# Mutating a minibinder against the toxin RelE

The starting design was a 64-residue minibinder that laid its first helix across strands, loops and helices of its target, the addiction module toxin RelE from Ignavibacteriota.

Target sequence: MAGKKRVFFNETPIKPAHGRAIYKVYFVAEGNSSTVMEAFNAFDEDTKEKIKALIINMATHENYQSPQIKYSLSGYSYGEIRPKPHRFFFFQKCGKNYIFFDYILKKRNTLPDRIYKNINIKKEKYEKEFEEFIKGLQ

Starting binder sequence: EVDFFEIARATYALRRILYRTRNDDSEEARRKRRMARRFIRELQSPSGDIERVYNQVIRFVREN

Predicted structure:
């Protein structure tokens, strides 16, 4: 309670070239920093465009499929998008919402299970916070 | 051109202003919160001039 950093869910509109977005997209920040927004801001333009295209398609189409998207990791209820070598983690909650909440640079072919378990701890926290955030908007 | 990541960062800056001033009852603080809420709505509007709104938001955040 005291000393706990504030969690922010930062919505951005998705404007596809055709049609309209059917999902809302949020990027998580906590206190004065955001792992996902800081990672994105550091990429070159080609990498940024690849990530944007993936997210635009996810938000614009029901059940969009790509080799670069895993909607649910085995054993978990969160997914990832994978524009090599980057991994962006997201969950879906409270209707048609994507919440992007974490990022890692995958330096190896395999990562320890502990990494995914730690991401899951963050996911559980942010999922609960998101439910409260949505109630406060209504 | 302003992309959706830039819009998310602008929204974040505005929400921080709302949070930092939440317990300040001065007229200046209330005005800042009203402006921040209005800007958040404008950034999310599909019909607005996003480039102009974004530039207004960046200026507002720098001044507050």
């Amino acid at each position: 309670m005291a000393g706990k950093k504030r969690v922010f869910f930062n919505e951005t509109p998705i404007k596809p070239a055709h049609g309209r977005a059917i999902y809302k997209v949020y990027f998580v920040a906590e206190g004065n920093s955001s792992t996902v927004m800081e990672a994105f801001n550091a990429f070159d333009e080609d990498t940024k465009e690849k990530i944007k295209a993936l997210i635009i398609n996810m938000a614009t189409h029901e059940n969009y499929q790509s080799p670069q998207i895993k909607y649910s990791l085995s054993g978990y209820s969160y997914g990832e998008i994978r524009p090599k070598p980057h991994r962006f983690f997201f969950f879906q909650k409270c209707g048609k919402n994507y919440i992007f909440f974490d990022y890692i640079l995958k330096k190896r072919n395999t990562l320890p299970d502990r990494i995914y378990k730690n991401i899951n701890i963050k996911k559980e926290k942010y999922e609960k916070e998101f439910e409260e955030f949505i109630k406060g908007l209504q | 051109e302003v992309d959706f990541f830039e819009i998310a960062r602008a929204t974040y800056a505005l929400r921080r202003i709302l949070y930092r001033t939440r317990n300040d009852d001065s007229e200046e603080a209330r005005r800042k919160r009203r402006m921040a809420r209005r800007f958040i709505r404008e950034l999310q509007s599909p019909s607005g001039d996003i480039e102009r709104v974004y530039n207004q938001v960046i200026r507002f955040v720098r001044e507050n």

At one end of that helix, binder Phe4 and Phe5 sat in a largely hydrophobic patch that included target Phe27, Phe40, Ile51 and Ile55, while binder Asp3 formed a salt bridge with target Lys52. Farther along, binder Tyr12 lay among target Phe8, Asn10, Ala29 and Met37, and binder Arg15, Arg16 and Tyr19 gathered around target Phe8.

All structures and shifts in binding described here were computed, and none was tested by experiment.

## p.Arg9Tyr + p.Tyr12Asn

The candidate carrying p.Arg9Tyr + p.Tyr12Asn was expected to be a much weaker binder than the template, meaning the best design so far, here the starting one. Binder Arg9 had rested on target Met37, and binder Tyr12 had hydrogen-bonded to the backbone of target Gly31 and Ser33. The mutant could not be placed reliably, and neither mutation could be blamed from this pair alone.

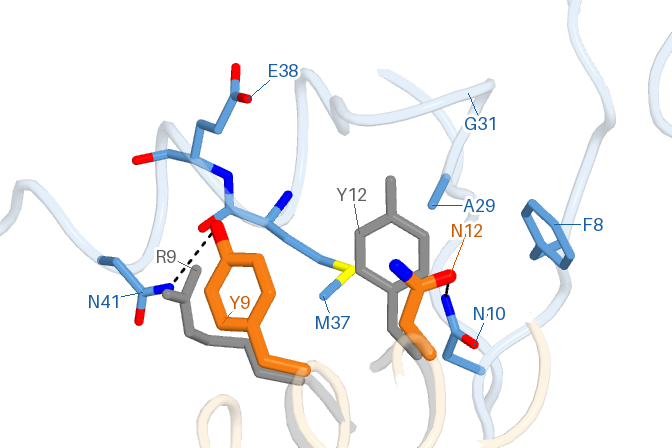
The p.Arg9Tyr + p.Tyr12Asn sites, with old side chains gray, new ones orange and target residues, including Phe8, Asn10 and Met37, blue. Only one of the repeated predictions is pictured each time, with dashes for its possible hydrogen bonds; some don't hold up in repeat predictions, and the text doesn't count them.

## p.Ser45Ala

With p.Ser45Ala, a far weaker binder was expected. Binder Ser45, in a loop, had only grazed target Lys15, yet the alanine version had no dependable bound arrangement. The contacts did not explain this.

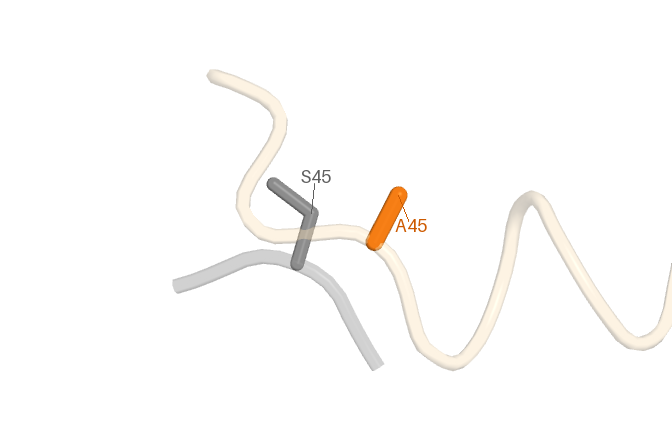
The p.Ser45Ala site, with no target residue near enough to draw.

## p.Ser45Glu

The mutation p.Ser45Glu was expected to give a much weaker binder. Glutamate made no salt bridge with target Lys15 and still only brushed it. Elsewhere, binder Arg9 gained contact with target Asn41, and binder Arg16 left target Phe8. Since two very different replacements fared badly, serine may have helped shape the binder's loop.

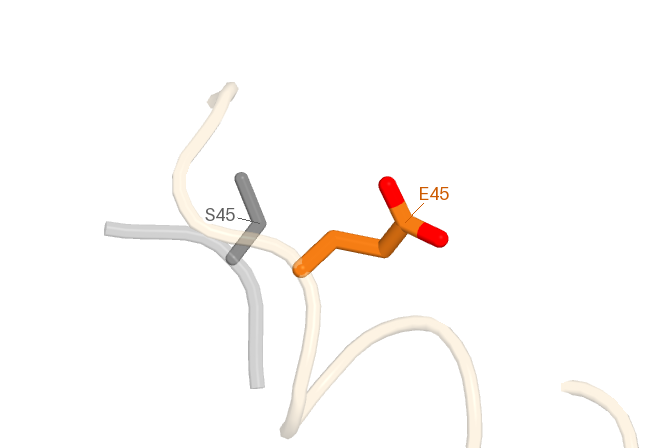
A close-up of p.Ser45Glu, with no target residue within drawing range.

## p.Phe5Asp + p.Thr11Ile

Together, p.Phe5Asp + p.Thr11Ile were expected to make a far weaker binder, and no trustworthy complex emerged. Binder Phe5 had nestled against target Phe27, Phe40, Ile51 and Lys52, whereas binder Thr11 had scarcely reached target Asn10 and Glu11. Burying a carboxylate among hydrophobic groups is usually costly, but this candidate did not separate the two mutations.

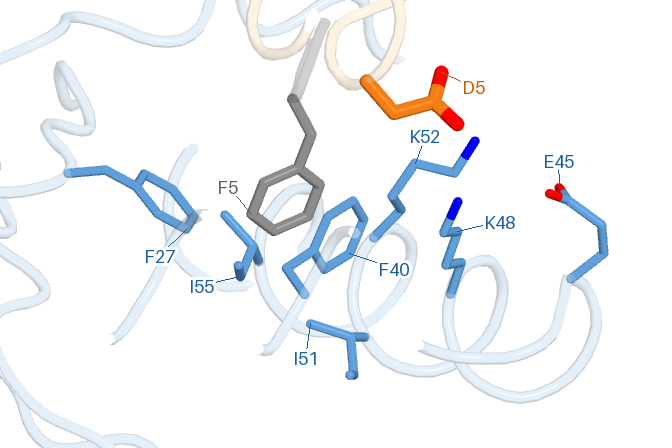
The p.Phe5Asp site with target residues including Phe27, Phe40, Ile51 and Lys52.

## p.Arg16Ile

The p.Arg16Ile candidate was expected to be a stronger binder and became the template. Both the old and new side chains at this first-helix position leaned on target Phe8. With the partner unchanged, a plausible reading is that compact, nonpolar isoleucine suited the ring better than flexible, charged arginine.

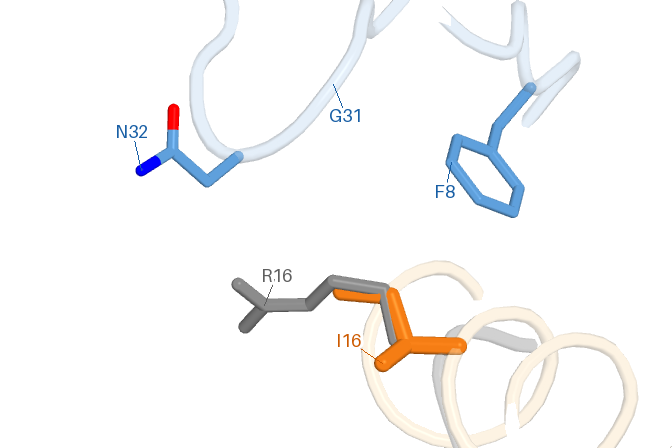
The p.Arg16Ile site beside target Phe8, Gly31 and Asn32.

## p.Thr11Ile

On its own, p.Thr11Ile was expected to yield a much weaker binder. In the new template, binder Thr11 lay against target Asn10 and hydrogen-bonded to the backbone of target Glu11. With isoleucine, the binder's placement became uncertain, suggesting that this polar spot favored a small side chain with a hydroxyl.

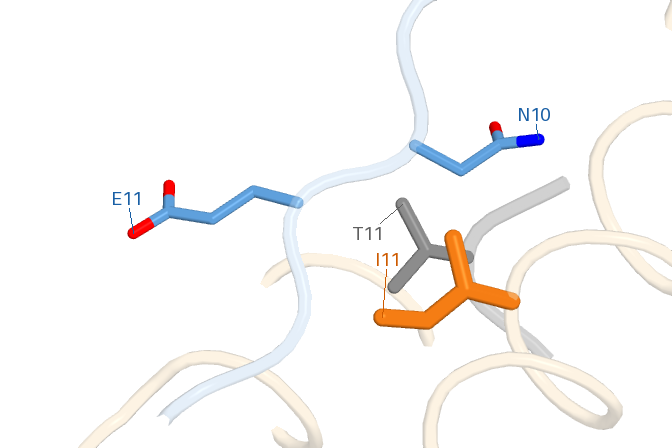
Target Asn10 and Glu11 next to p.Thr11Ile.

## p.Phe5Trp

A much weaker binder was expected from p.Phe5Trp. The indole kept phenylalanine's contacts with target Phe27 and Phe40 but exchanged target Lys52 for Met37, and binder Arg15 lost a hydrogen bond to the backbone of target Phe9. The larger ring may have disturbed how the helix sat.

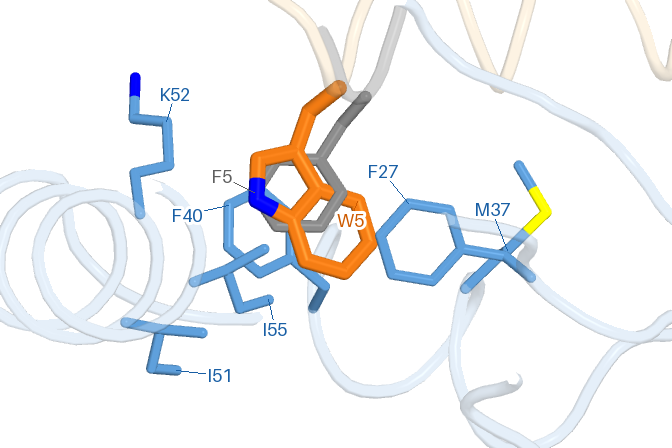
The p.Phe5Trp site among target residues including Phe27, Met37, Phe40 and Lys52.

## p.Gln44Phe

Introducing p.Gln44Phe into the second helix was expected to produce a far weaker binder. Binder Gln44 had touched target Glu11 and hydrogen-bonded to its backbone. Phenylalanine dropped that bond and spread over target Glu11, Thr12 and Pro13, while binder Ile7, Thr11 and Arg15 lost their packing against target Thr12, Asn10 and Phe133, respectively. The new contacts apparently came at the first helix's expense.

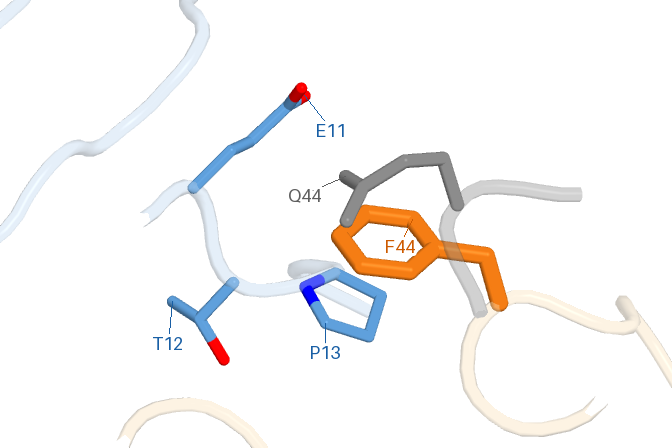
The p.Gln44Phe site with target Glu11, Thr12 and Pro13.

## p.Gln44Leu

The p.Gln44Leu candidate was expected to bind about as well as the template, which was kept. Leucine met target Glu11 and Thr12 without glutamine's hydrogen bond, so that bond seemed dispensable. Binder Thr11 also lost its packing against target Asn10, and binder Arg15 its bond to the backbone of target Phe9, at no evident net cost.

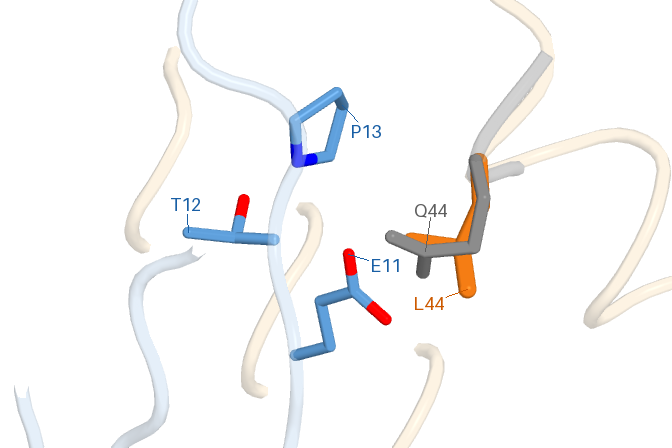
Target Glu11, Thr12 and Pro13 around p.Gln44Leu.

## p.Arg9Tyr

Taken alone, p.Arg9Tyr was expected to make a much weaker binder. In this template, binder Arg9 rested on target Asn41. Tyrosine retained that contact, added target Met37 and hydrogen-bonded to the backbone of target Glu38, while binder Ile7 slipped off target Thr12. These changes did not readily explain the result: added contacts need not improve predicted binding.

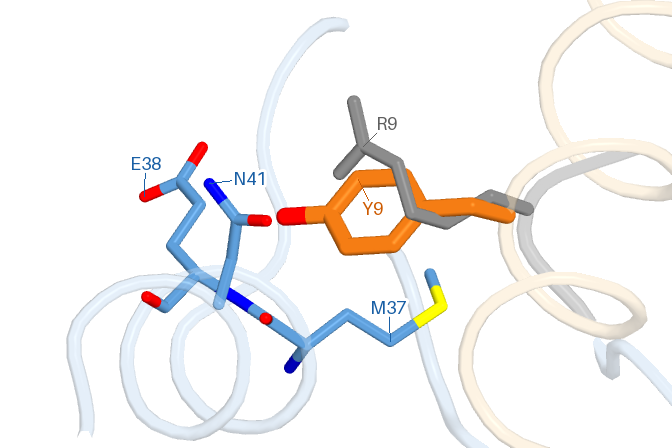
The p.Arg9Tyr site facing target Met37, Glu38 and Asn41.

## p.Phe5Gly

For p.Phe5Gly, the expectation was a far weaker binder. Removing the ring that had touched target Phe27, Phe40 and Lys52 left no convincing binding mode. Glycine probably left the hydrophobic patch unfilled, and its flexibility may also have loosened the helix.

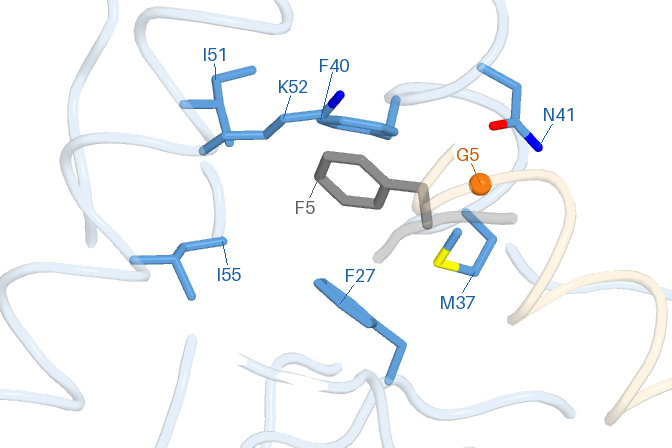
The p.Phe5Gly site with target residues including Phe27, Phe40, Ile51 and Ile55.

## p.Tyr12Phe

With p.Tyr12Phe, a comparable binder was expected, and the template stood. Deleting the hydroxyl kept the ring against target Phe8, Asn10, Ala29 and Met37. The hydrogen bonds to target Asn10, Gly31 and Ser33 disappeared, but new packing against target Asn32 and Ser33 may have compensated.

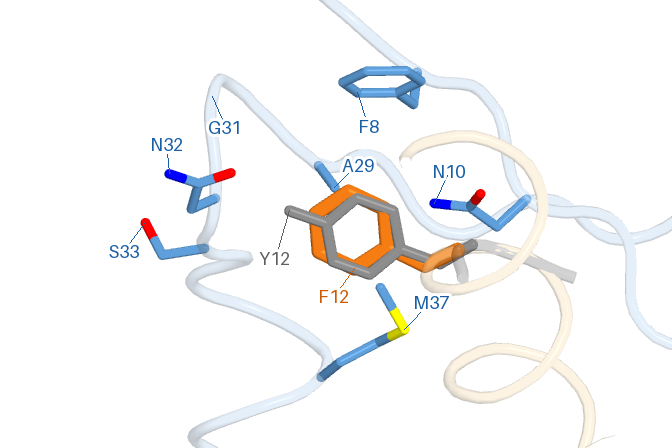
The p.Tyr12Phe site among target residues including Phe8, Asn10, Ser33 and Met37.

## p.Phe5Tyr

The mutation p.Phe5Tyr was expected to give a much weaker binder. Where phenylalanine had fitted against target Phe27, Phe40 and Lys52, an added hydroxyl was enough to leave the complex poorly defined. Read alongside tryptophan and glycine, this suggested a pocket selective for both size and nonpolar character.

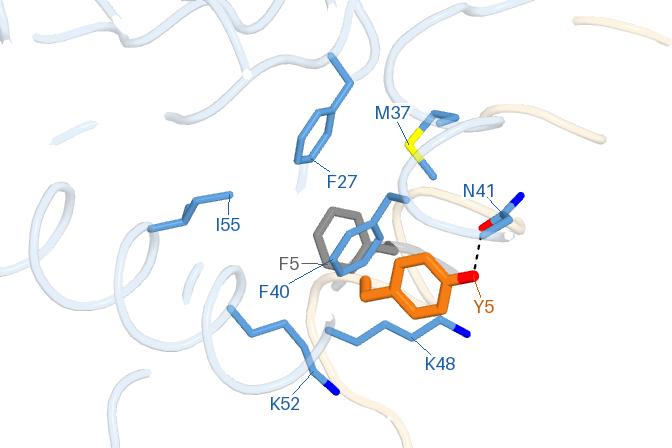
Target residues including Phe27, Phe40, Lys52 and Ile55 around p.Phe5Tyr.

## p.Gln44Arg

The p.Gln44Arg candidate was expected to be a far weaker binder. Arginine replaced glutamine's contacts with a salt bridge to target Glu11, but binder Ile7 and Arg15 parted from target Thr12 and Phe133, respectively. Because leucine was tolerated here and phenylalanine was not, excess size was a plausible cause.

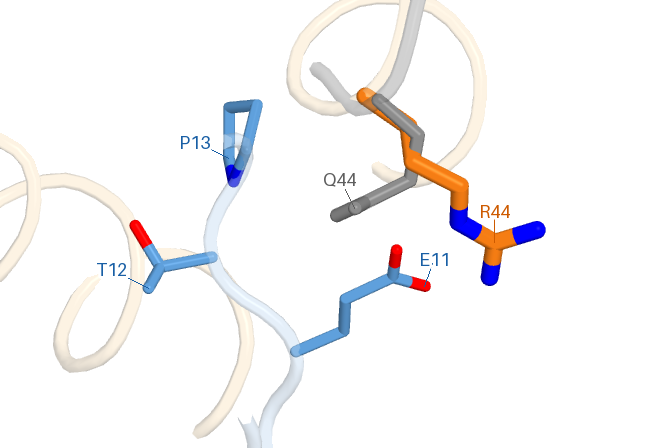
The p.Gln44Arg site near target Glu11, Thr12 and Pro13.

## p.Tyr12His

A stronger binder was expected from p.Tyr12His, which joined p.Arg16Ile in the template. Histidine preserved tyrosine's packing and its hydrogen bond to the backbone of target Gly31. Bonds to target Asn10 and Ser33 were lost, as was that from binder Arg15 to target Phe9, but binder His12 and Ile16 both now reached target Asn32. A smaller ring that could still hydrogen-bond may have fitted this target loop more snugly than tyrosine or phenylalanine.

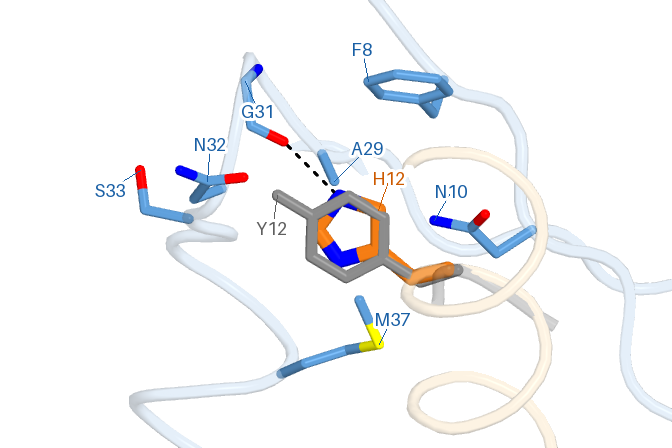
The p.Tyr12His site with target residues including Phe8, Gly31, Asn32 and Met37.

## p.Arg15Asn + p.Leu43Phe

The pair p.Arg15Asn + p.Leu43Phe was expected to make a stronger binder, and both mutations entered the template. Binder Asn15 stayed on target Phe8, gave up arginine's contact with target Phe133 and hydrogen-bonded to target Asn10. Binder residue 43, in the second helix, only skimmed target Pro13 before and after.

Nearby, binder Ala8 gained contact with target Thr12 as binder Ile7 lost it, and binder Thr11 bonded to the backbone of target Glu11. Pairing two amides is chemically attractive, but neither mutation was tried alone, so the credit could not be assigned.

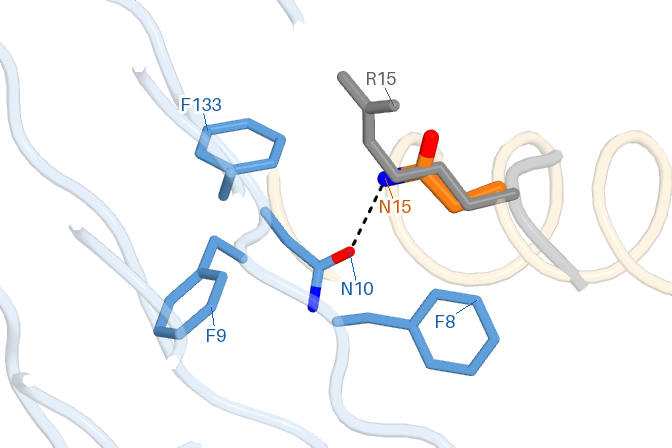
The p.Arg15Asn site with target Phe8, Phe9, Asn10 and Phe133.

## p.Ala8Leu

With p.Ala8Leu, the candidate was expected to be a weaker binder. Binder Ala8 had tucked against target Thr12 and Phe27, and leucine additionally reached target Asn10 and Met37. Binder Phe5 picked up target Lys48, but binder Asp3 lost its packing and salt bridge with target Lys52, and the backbone of binder Phe4 lost its hydrogen bond to target Thr12. The extra bulk probably displaced the start of the helix.

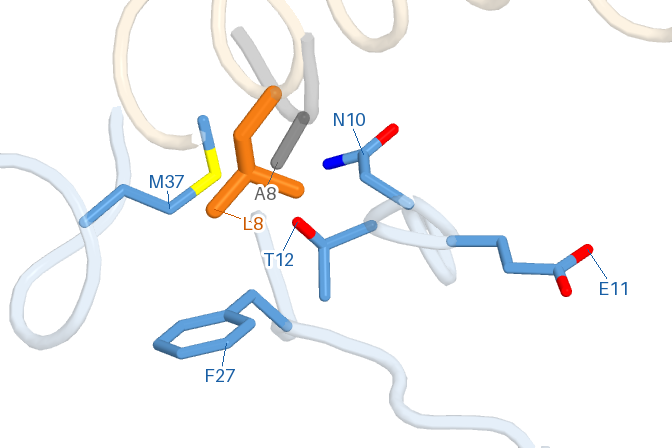
The p.Ala8Leu site among target Asn10, Glu11, Thr12, Phe27 and Met37.

## The resulting design

The best design carried p.Tyr12His + p.Arg15Asn + p.Arg16Ile + p.Leu43Phe. It was expected to be a much stronger binder than the starting design, and its interface was predicted with confidence.

Final binder sequence: EVDFFEIARATHALNIILYRTRNDDSEEARRKRRMARRFIREFQSPSGDIERVYNQVIRFVREN

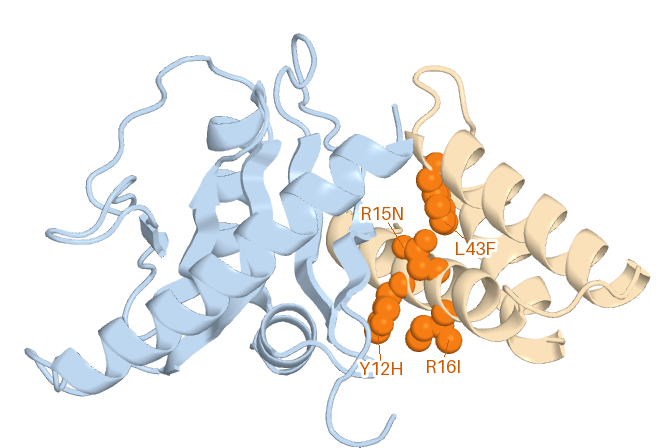
The whole final complex, with the target pale blue, the binder pale orange and side chains that differ from the start as orange spheres.

## What RelE wants from a binder

The predictions favored an interface carried by the first helix. At one end, binder Phe4 and Phe5 filled the hydrophobic patch around target Phe27, beside a small Ala8 and an acidic Asp3 paired with target Lys52. In the middle, they favored polar side chains: binder Arg9 against target Asn41, binder Thr11 at the backbone of target Glu11, and the compact ring of binder His12 at target Gly31. Around target Phe8, they favored nonpolar binder Ile16, with binder Asn15 supported only in combination with Phe43. Binder Asp3, Phe4, Ile7 and Tyr19 were never mutated, so their roles rested on modelled contacts alone.

The predictions disfavored every replacement tried for binder Phe5 and Ser45, along with leucine at binder position 8, tyrosine at 9, isoleucine at 11, and phenylalanine or arginine at 44. Overall, they favored compact side chains that preserved the helix's fit over larger ones that reached for new contacts.